# A minibinder against a Hymenobacter DNA-binding response regulator

The target is a DNA-binding response regulator from Hymenobacter.

Target sequence: MTLPYRLVIIEDDPTVRELLHDYLGRQPELACVLVADSAEALLAWLPDAVQPPQLILLDIHLPGRSGLDILPRLRQLAPTAEVVMQTVFEDSASIFEALRRGASGYLLKSTPLPALKAALLEVMQGGAPMSRAVARQVLAHFRPRPLAPSAVLTEREQEIVQNLVAGLSEKQVAQQLGISVQTVHSHSKSIYRKLHVSSRSELLNSLR

Starting binder sequence: SDDEELYVEVVAAVEDFIERIRRGDSVTAFDVKLMGFLAYFVLKAKKRDSPLLREFEEAAAEFYARRARQ

Predicted structure:
């Protein structure tokens, strides 16, 4: 509740780690209680902490155990700590895994330091900060952009989707396209994955 | 602008998700949490008070109440 908030910084790059510590450690709202270079150091420190940390700034891409790998354990050892992940990449799989495993926020490493500070303070006030790029990935999860099939699917996949929408069975699609039913089925699995559906029924409903 | 387009898309996604909850469509607790992140993003970008965020919070409460009843 009262300032300063107890902050942990986990970053393996010593230049970046020093920069984060120098900047965030000067902020009156924050108190850096651990600055370390590995997930293992954090996990070893937590049982011995005098007070539980309130914020953990955690690099996803750590040597050894990744930041994603330790999230479930962090939730067990420090259940009240808000974990904000940092990443170089904006890929949806990493974002969803981090949030599934209990992350409270997800930022790009390119986030300027003043914006990073603002995001950390925002989390303590019940916020869920994310960059625009991360927000687009989260948005795509709920409303996969209705890209023209040509923008996401291969030409063959587009042909298969068109025939499925027309009401043809996989056997009929195979006959129409002069390929095996097994090939149609394999393409259908790829289509489902690319369009974020799990069945023919979901595919057809998503295209209505 | 690019920010305005993203905002409009997020608002639409939040509104759509609220309707899914109220229709009784199957959604996961993870999806509710993730949509909460998006709804907060909308509030941060525009204003402190957002009728949309309040509406989402009501829908989320309905979801959790149904889940607690089993």
């Amino acid at each position: 509740m009262t300032l300063p908030y107890r902050l942990v910084i986990i970053e393996d790059d010593p230049t970046v780690r020093e920069l984060l510590h120098d900047y965030l450690g000067r902020q009156p709202e924050l108190a850096c209680v651990l600055v370390a270079d590995s997930a293992e150091a954090l996990l070893a420190w937590l049982p011995d902490a005098v007070q539980p940390p309130q914020l953990i700034l955690l690099d996803i891409h750590l040597p050894g155990r990744s930041g994603l790998d330790i999230l479930p354990r962090l939730r067990q050892l420090a259940p009240t700590a808000e974990v904000v992940m940092q990443t170089v990449f904006e890929d949806s799989a990493s974002i969803f895994e981090a949030l599934r495993r209990g992350a409270s926020g997800y930022l790009l490493k390119s986030t300027p330091l003043p914006a990073l500070k603002a995001a950390l303070l925002e989390v303590m006030q019940g916020g869920a900060p994310m960059s625009r790029a991360v927000a687009r990935q989260v948005l795509a999860h709920f409303r996969p952009r209705p890209l023209a099939p040509s923008a996401v699917l291969t030409e063959r996949e587009q042909e298969i989707v068109q025939n499925l929408v027309a009401g043809l069975s996989e056997k009929q699609v195979a006959q129409q396209l002069g390929i095996s039913v097994q090939t149609v089925h394999s393409h259908s699995k790829s289509i489902y994955r690319k369009l974020h559906v799990s069945s023919r029924s979901e595919l057809l409903n998503s295209l209505r | 602008s690019d920010d305005e387009e993203l905002y409009v898309e997020v608002v639409a996604a939040v509104e759509d998700f609220i309707e899914r909850i109220r229709r009784g469509d199957s959604v996961t607790a993870f999806d509710v949490k993730l949509m909460g992140f998006l709804a907060y993003f909308v509030l941060k970008a525009k204003k402190r008070d957002s009728p949309l965020l309040r509406e989402f919070e009501e829908a989320a409460a309905e979801f959790y109440a149904r889940r607690a009843r089993q």

All structures and binding changes are computed rather than measured, and reflect how a structure prediction model judges each variant's interface.

## The hydrophobic face and its borders

The first design makes the substitutions E9W, D31T and F37Y, and predicted binding is greatly reduced. In the starting binder, Glu9 rests on target Leu139, Asp31 hydrogen-bonds to target His141, and Phe37 lies against target Leu99, Ser104, Ala128 and Met130. The variant cannot be placed reliably. Burying a tyrosine hydroxyl or losing the hydrogen bond could each be costly.

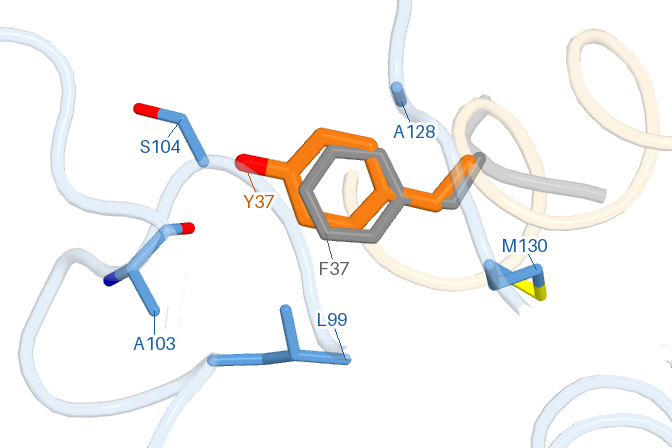
F37Y overlaid on the earlier pose near target Leu99, Ser104, Ala128 and Met130, with the old side chain gray, the new one orange and target residues blue. The close-ups each come from a single predicted structure, whose polar contacts are dashed; the text goes by what most predictions agree on, which may be fewer bonds.

With L6V and R20E, the next design ranks lower than the start. Binder Leu6 originally lies against target Arg132 and Arg136, while binder Arg20 has no persistent partner. The new pose is uncertain, but the shorter valine may reach the arginines less well.

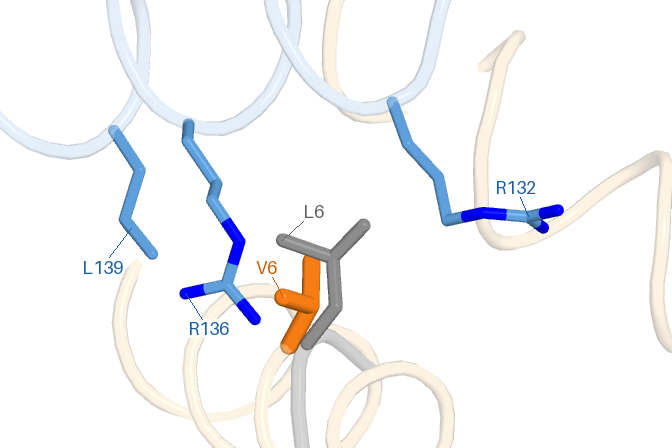
L6V beside target Arg132, Arg136 and Leu139.

The combination of F30H, K33H and L38F is strongly disfavored by the calculation. Beforehand, binder Phe30 covers target Phe96, Leu99 and Arg100, binder Lys33 hydrogen-bonds to the Leu99 backbone, and binder Leu38 sits among target Ala135, Val138, Leu139 and Phe142. No dependable pose emerges, so crowding by the larger Phe38 is only one possible explanation.

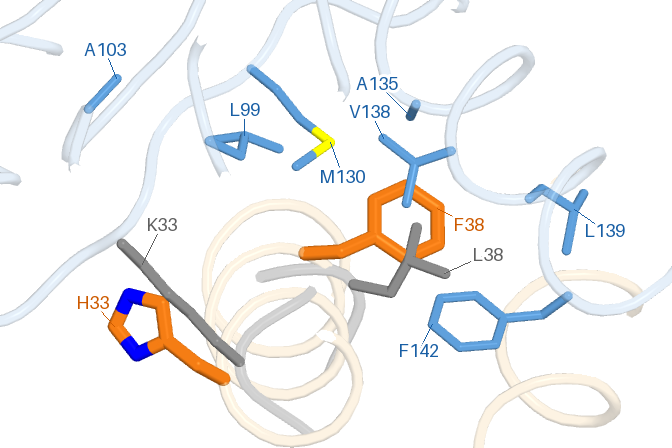
L38F and K33H overlaid on the earlier pose near target Leu99, Ala135, Val138, Leu139 and Phe142.

A design carrying D31Q, K33L and L34E ranks far lower than the start, which remains the running best. Binder Leu34 is originally surrounded by target Phe96, Leu99, Val138, His141 and Phe142. The model finds no convincing placement for the variant. A carboxylate probably suits this oily patch poorly, though the hydrogen bonds from binder Asp31 and Lys33 are also at stake.

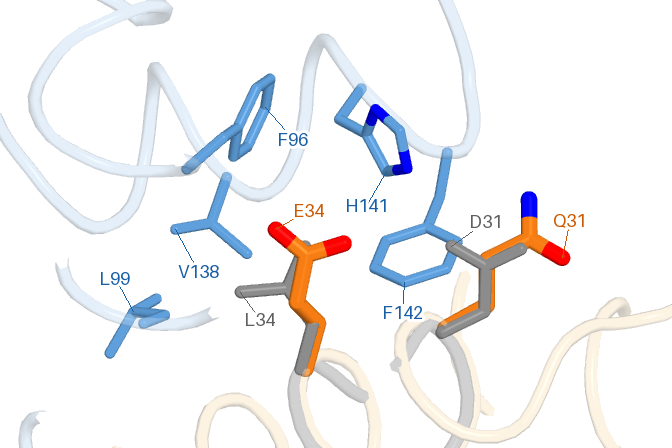
L34E and D31Q overlaid on the earlier pose near target Phe96, Leu99, Val138, His141 and Phe142.

## The first helix and target Leu139

Pairing L6F with A13T improves predicted binding, and this design becomes the running best. Binder Phe6 keeps leucine's contacts with target Arg132 and Arg136 and extends to Ala135 and Leu139. Binder Thr13 also meets Leu139, whereas alanine touched target Arg143. Fuller coverage of this target helix plausibly explains the gain, to which either substitution may contribute.

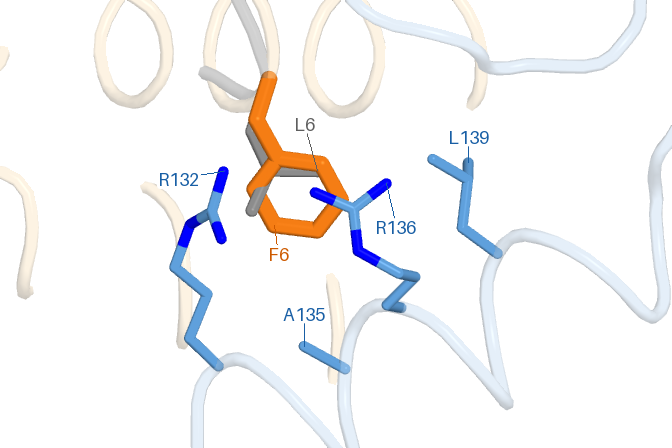
L6F against target Arg132, Ala135, Arg136 and Leu139, with the old binder overlaid on the new pose.

When F6M and E19D are introduced, the design ranks lower. Binder Met6 retains the ring's other partners but misses target Leu139, and binder Leu38 loses target Ala135. Binder position 19 has no lasting contact either way, which suggests that a broad ring serves position 6 better than a flexible chain.

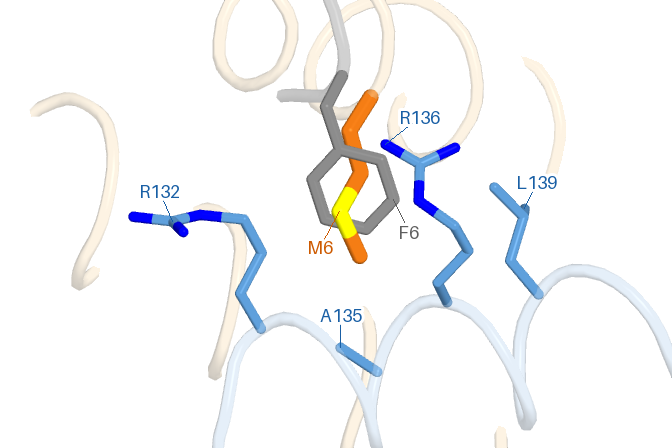
F6M beside target Arg132, Ala135, Arg136 and Leu139.

## The Ala128 loop and the target's arginines

The substitutions K33L, Y40K and F41S are together favored by the calculation and carried forward. Binder Ser41 hydrogen-bonds to the backbone of target Ala128, replacing phenylalanine's contacts with target Arg132 and Ala135. Binder Lys40 keeps tyrosine's contact with Ala128 but leaves target Glu122 and Gly127, while binder Leu33 gives up the hydrogen bond to target Leu99.

The pose shifts, with binder Phe37 gaining target Ser104 and losing Met130. A small polar residue may suit the loop's exposed backbone, although no design tests it alone. K33L also belonged to a disfavored set, a reminder that a group's result does not describe each member.

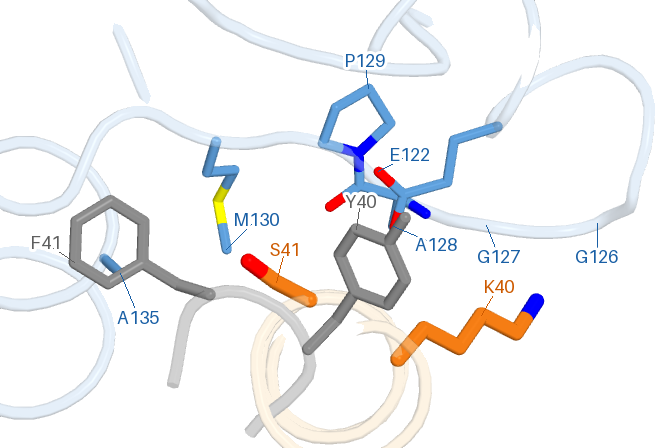
Y40K and F41S near target Glu122, Ala135 and the loop from Gly126 to Met130.

Adding D3R and L33I reduces predicted binding. Binder Asp3 forms a salt bridge with target Arg132, and the substitution puts a positive charge beside that arginine instead, making repulsion a likely cause. Binder position 33 only grazes the target as either leucine or isoleucine.

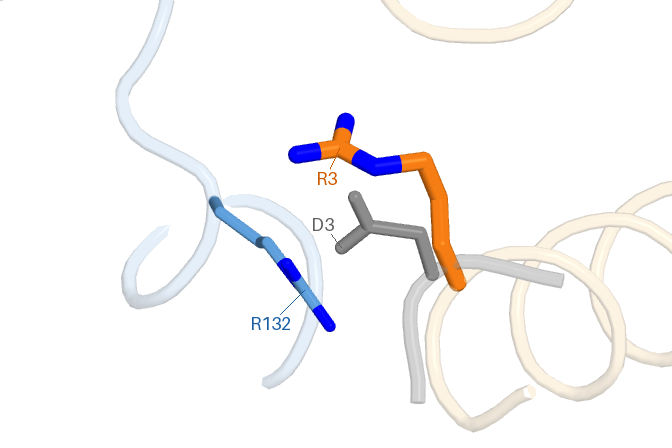
D3R beside target Arg132.

The design with A12E, F30L and K47P ranks higher and becomes the running best. Binder Leu30 keeps target Arg100 but loses Phe96, position 12 still only brushes target Arg143, and loop position 47 has no regular partner. Elsewhere, binder Leu33 settles against Arg100, Leu38 regains target Ala135, and Lys40 hydrogen-bonds to the backbone of target Gly126. The gain may come from better seating of the binder's second helix.

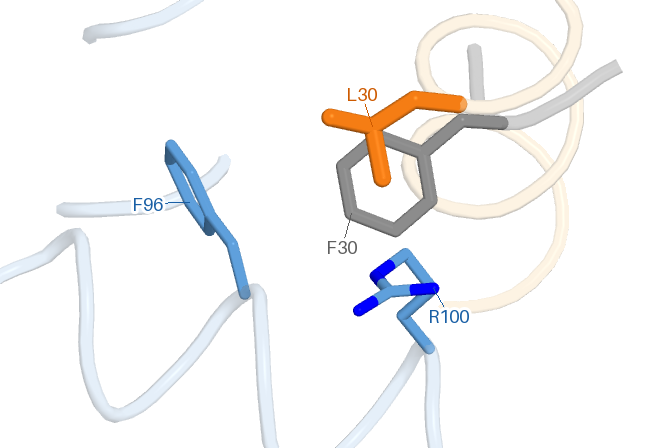
F30L beside target Phe96 and Arg100.

## The periphery of the interface

With D49F and S50E, predicted binding is sharply reduced. These binder positions, where a loop enters the third helix, do not consistently touch the target before or after. Binder Leu33 loses target Arg100, but the contacts do not explain so large an effect. Aspartate and serine often stabilize the start of a helix, so the binder's fold may suffer.

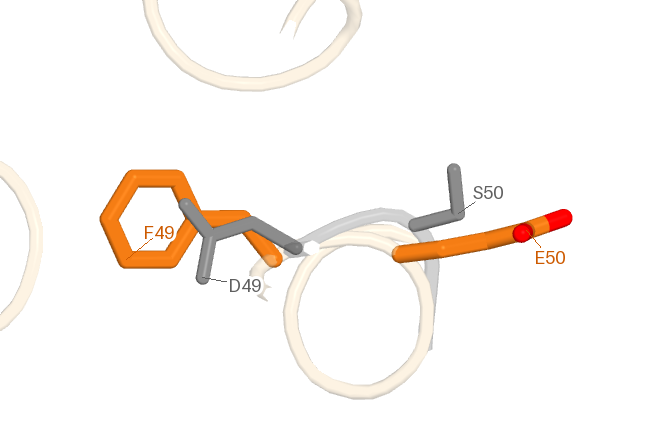
D49F and S50E, with no target residue near enough to be drawn.

Combining A29P, V42D and A45G gives a design that ranks far lower. None of the original residues holds a target contact, and the new Asp42 only skims target Glu122. Yet binder Val10 loses target Leu139, Leu38 loses target Ala135, and Lys40 loses its bond to target Gly126. All the substitutions lie in the second helix, which added charge or flexibility could unsettle.

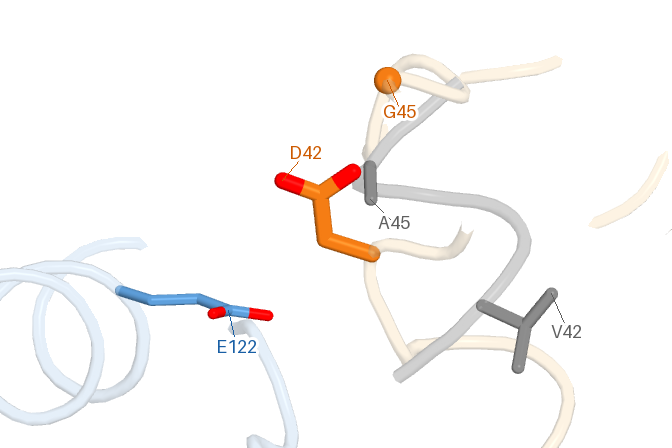
V42D and A45G near target Glu122, with the old binder overlaid on the new pose.

The set D3E, D49F and E62L is disfavored relative to the running best. Binder Glu3 keeps the negative charge but not the salt bridge to target Arg132, suggesting that side-chain length matters too. Binder Phe6 loses target Ala135, and the bond to target Gly126 disappears. Binder positions 49 and 62 make no sustained contact but could act through the fold.

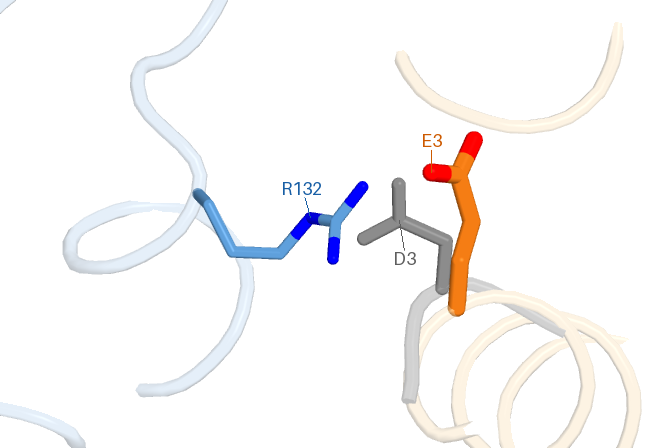
D3E beside target Arg132.

When D3E is joined by Y7V and V42D, predicted binding is greatly reduced. The salt bridge to target Arg132 is again lost, as are the bond to target Gly126 and binder Leu38's contact with target Ala135. A new salt bridge from binder Glu9 to target Arg136 evidently does not compensate. Binder positions 7 and 42 lack stable target partners, so any effect of theirs is probably indirect.

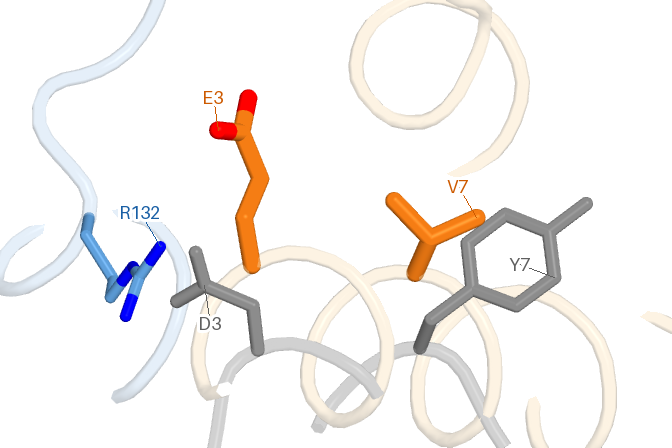
D3E and Y7V, shown with target Arg132.

A design pairing D25E with V42D ranks far lower. Neither binder position engages the target steadily, but binder Lys40 and Ser41 lose their hydrogen bonds to the target loop, and Leu38 leaves target Ala135. Since D25E is a conservative loop substitution, suspicion falls on the charge replacing valine.

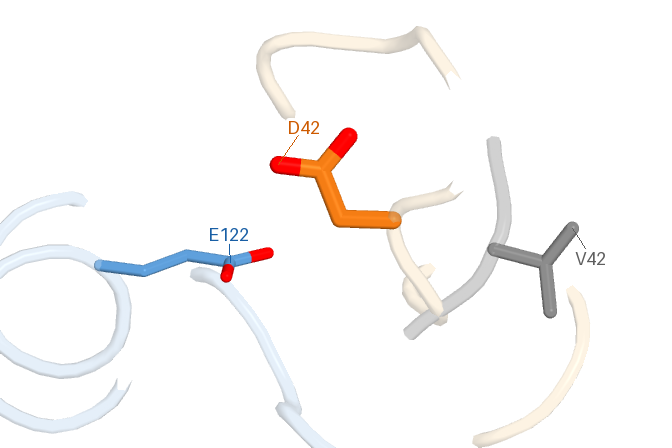
V42D near target Glu122, with the old binder overlaid on the new pose.

With E5R, V14L and V42D, predicted binding is reduced. Binder Asp42 lightly touches target Ala135, while positions 5 and 14 remain without firm contacts. Binder Glu9 loses its salt bridge to target Arg143. Every design containing V42D ranks lower and loses the bond to target Gly126, suggesting that valine helps position the second helix, though the penalty varies with the accompanying substitutions.

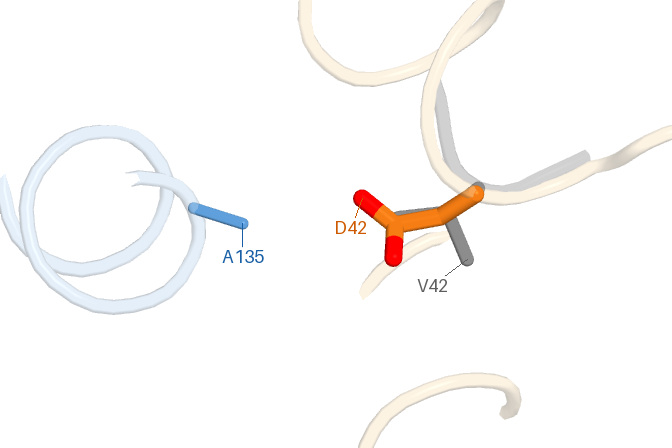
V42D beside target Ala135.

## The center of the second helix

The pair D31Q and F37I is strongly disfavored by the calculation. Binder Gln31 still rests on target Phe142 but lacks aspartate's hydrogen bond to His141. Binder Ile37 keeps target Leu99 and Met130 while losing the ring's contacts with Ser104, Gly105 and Ala128. Binder Leu34 also parts from target His141, and the bond to target Gly126 is lost. Either substitution could be responsible, since glutamine is longer and uncharged, and isoleucine covers less surface than a ring.

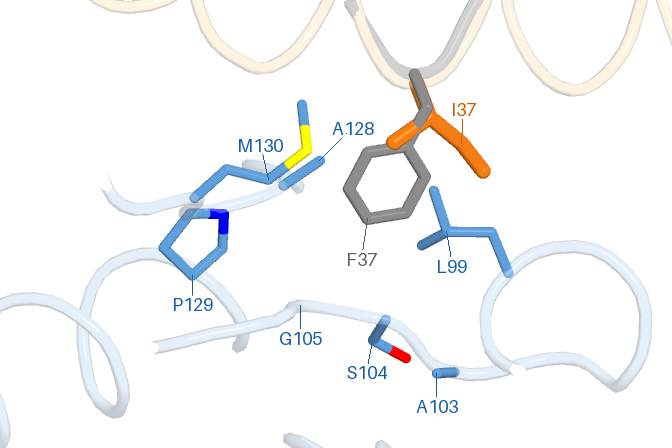
F37I among target Leu99, Ser104, Gly105, Ala128 and Met130.

## The whole interface

The best design overall carries L6F, A12E, A13T, F30L, K33L, Y40K, F41S and K47P. It ranks far higher than the start, and its interface is predicted with confidence.

Final binder sequence: SDDEEFYVEVVETVEDFIERIRRGDSVTALDVLLMGFLAKSVLKAKPRDSPLLREFEEAAAEFYARRARQ

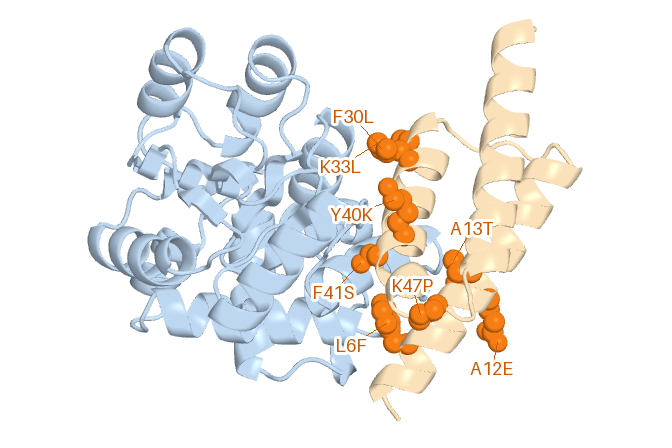
The final complex, with the target pale blue, the binder pale orange and side chains that differ from the start as orange spheres.

The predictions favor a binder that covers the hydrophobic surface around target Leu99, Met130, Leu139 and Phe142. On the binder, this means phenylalanine at positions 6 and 37 and leucine at 34 and 38, supported by Val10, Thr13, Phe17 and Met35, with Leu30 and Leu33 against target Arg100.

Around this center, they favor polar side chains of suitable reach: binder Asp3 and Glu9 for target Arg132 and Arg143, Asp31 for target His141, and Lys40 and Ser41 for the target backbone at Gly126 and Ala128.

They disfavor designs with arginine or glutamate at binder position 3, a negative charge at 34 or 42, a ring at 38, or the tested replacements for Phe6, Asp31, Phe37, Asp49 and Ser50. Because the substitutions always come in groups, each preference for a single position remains an inference.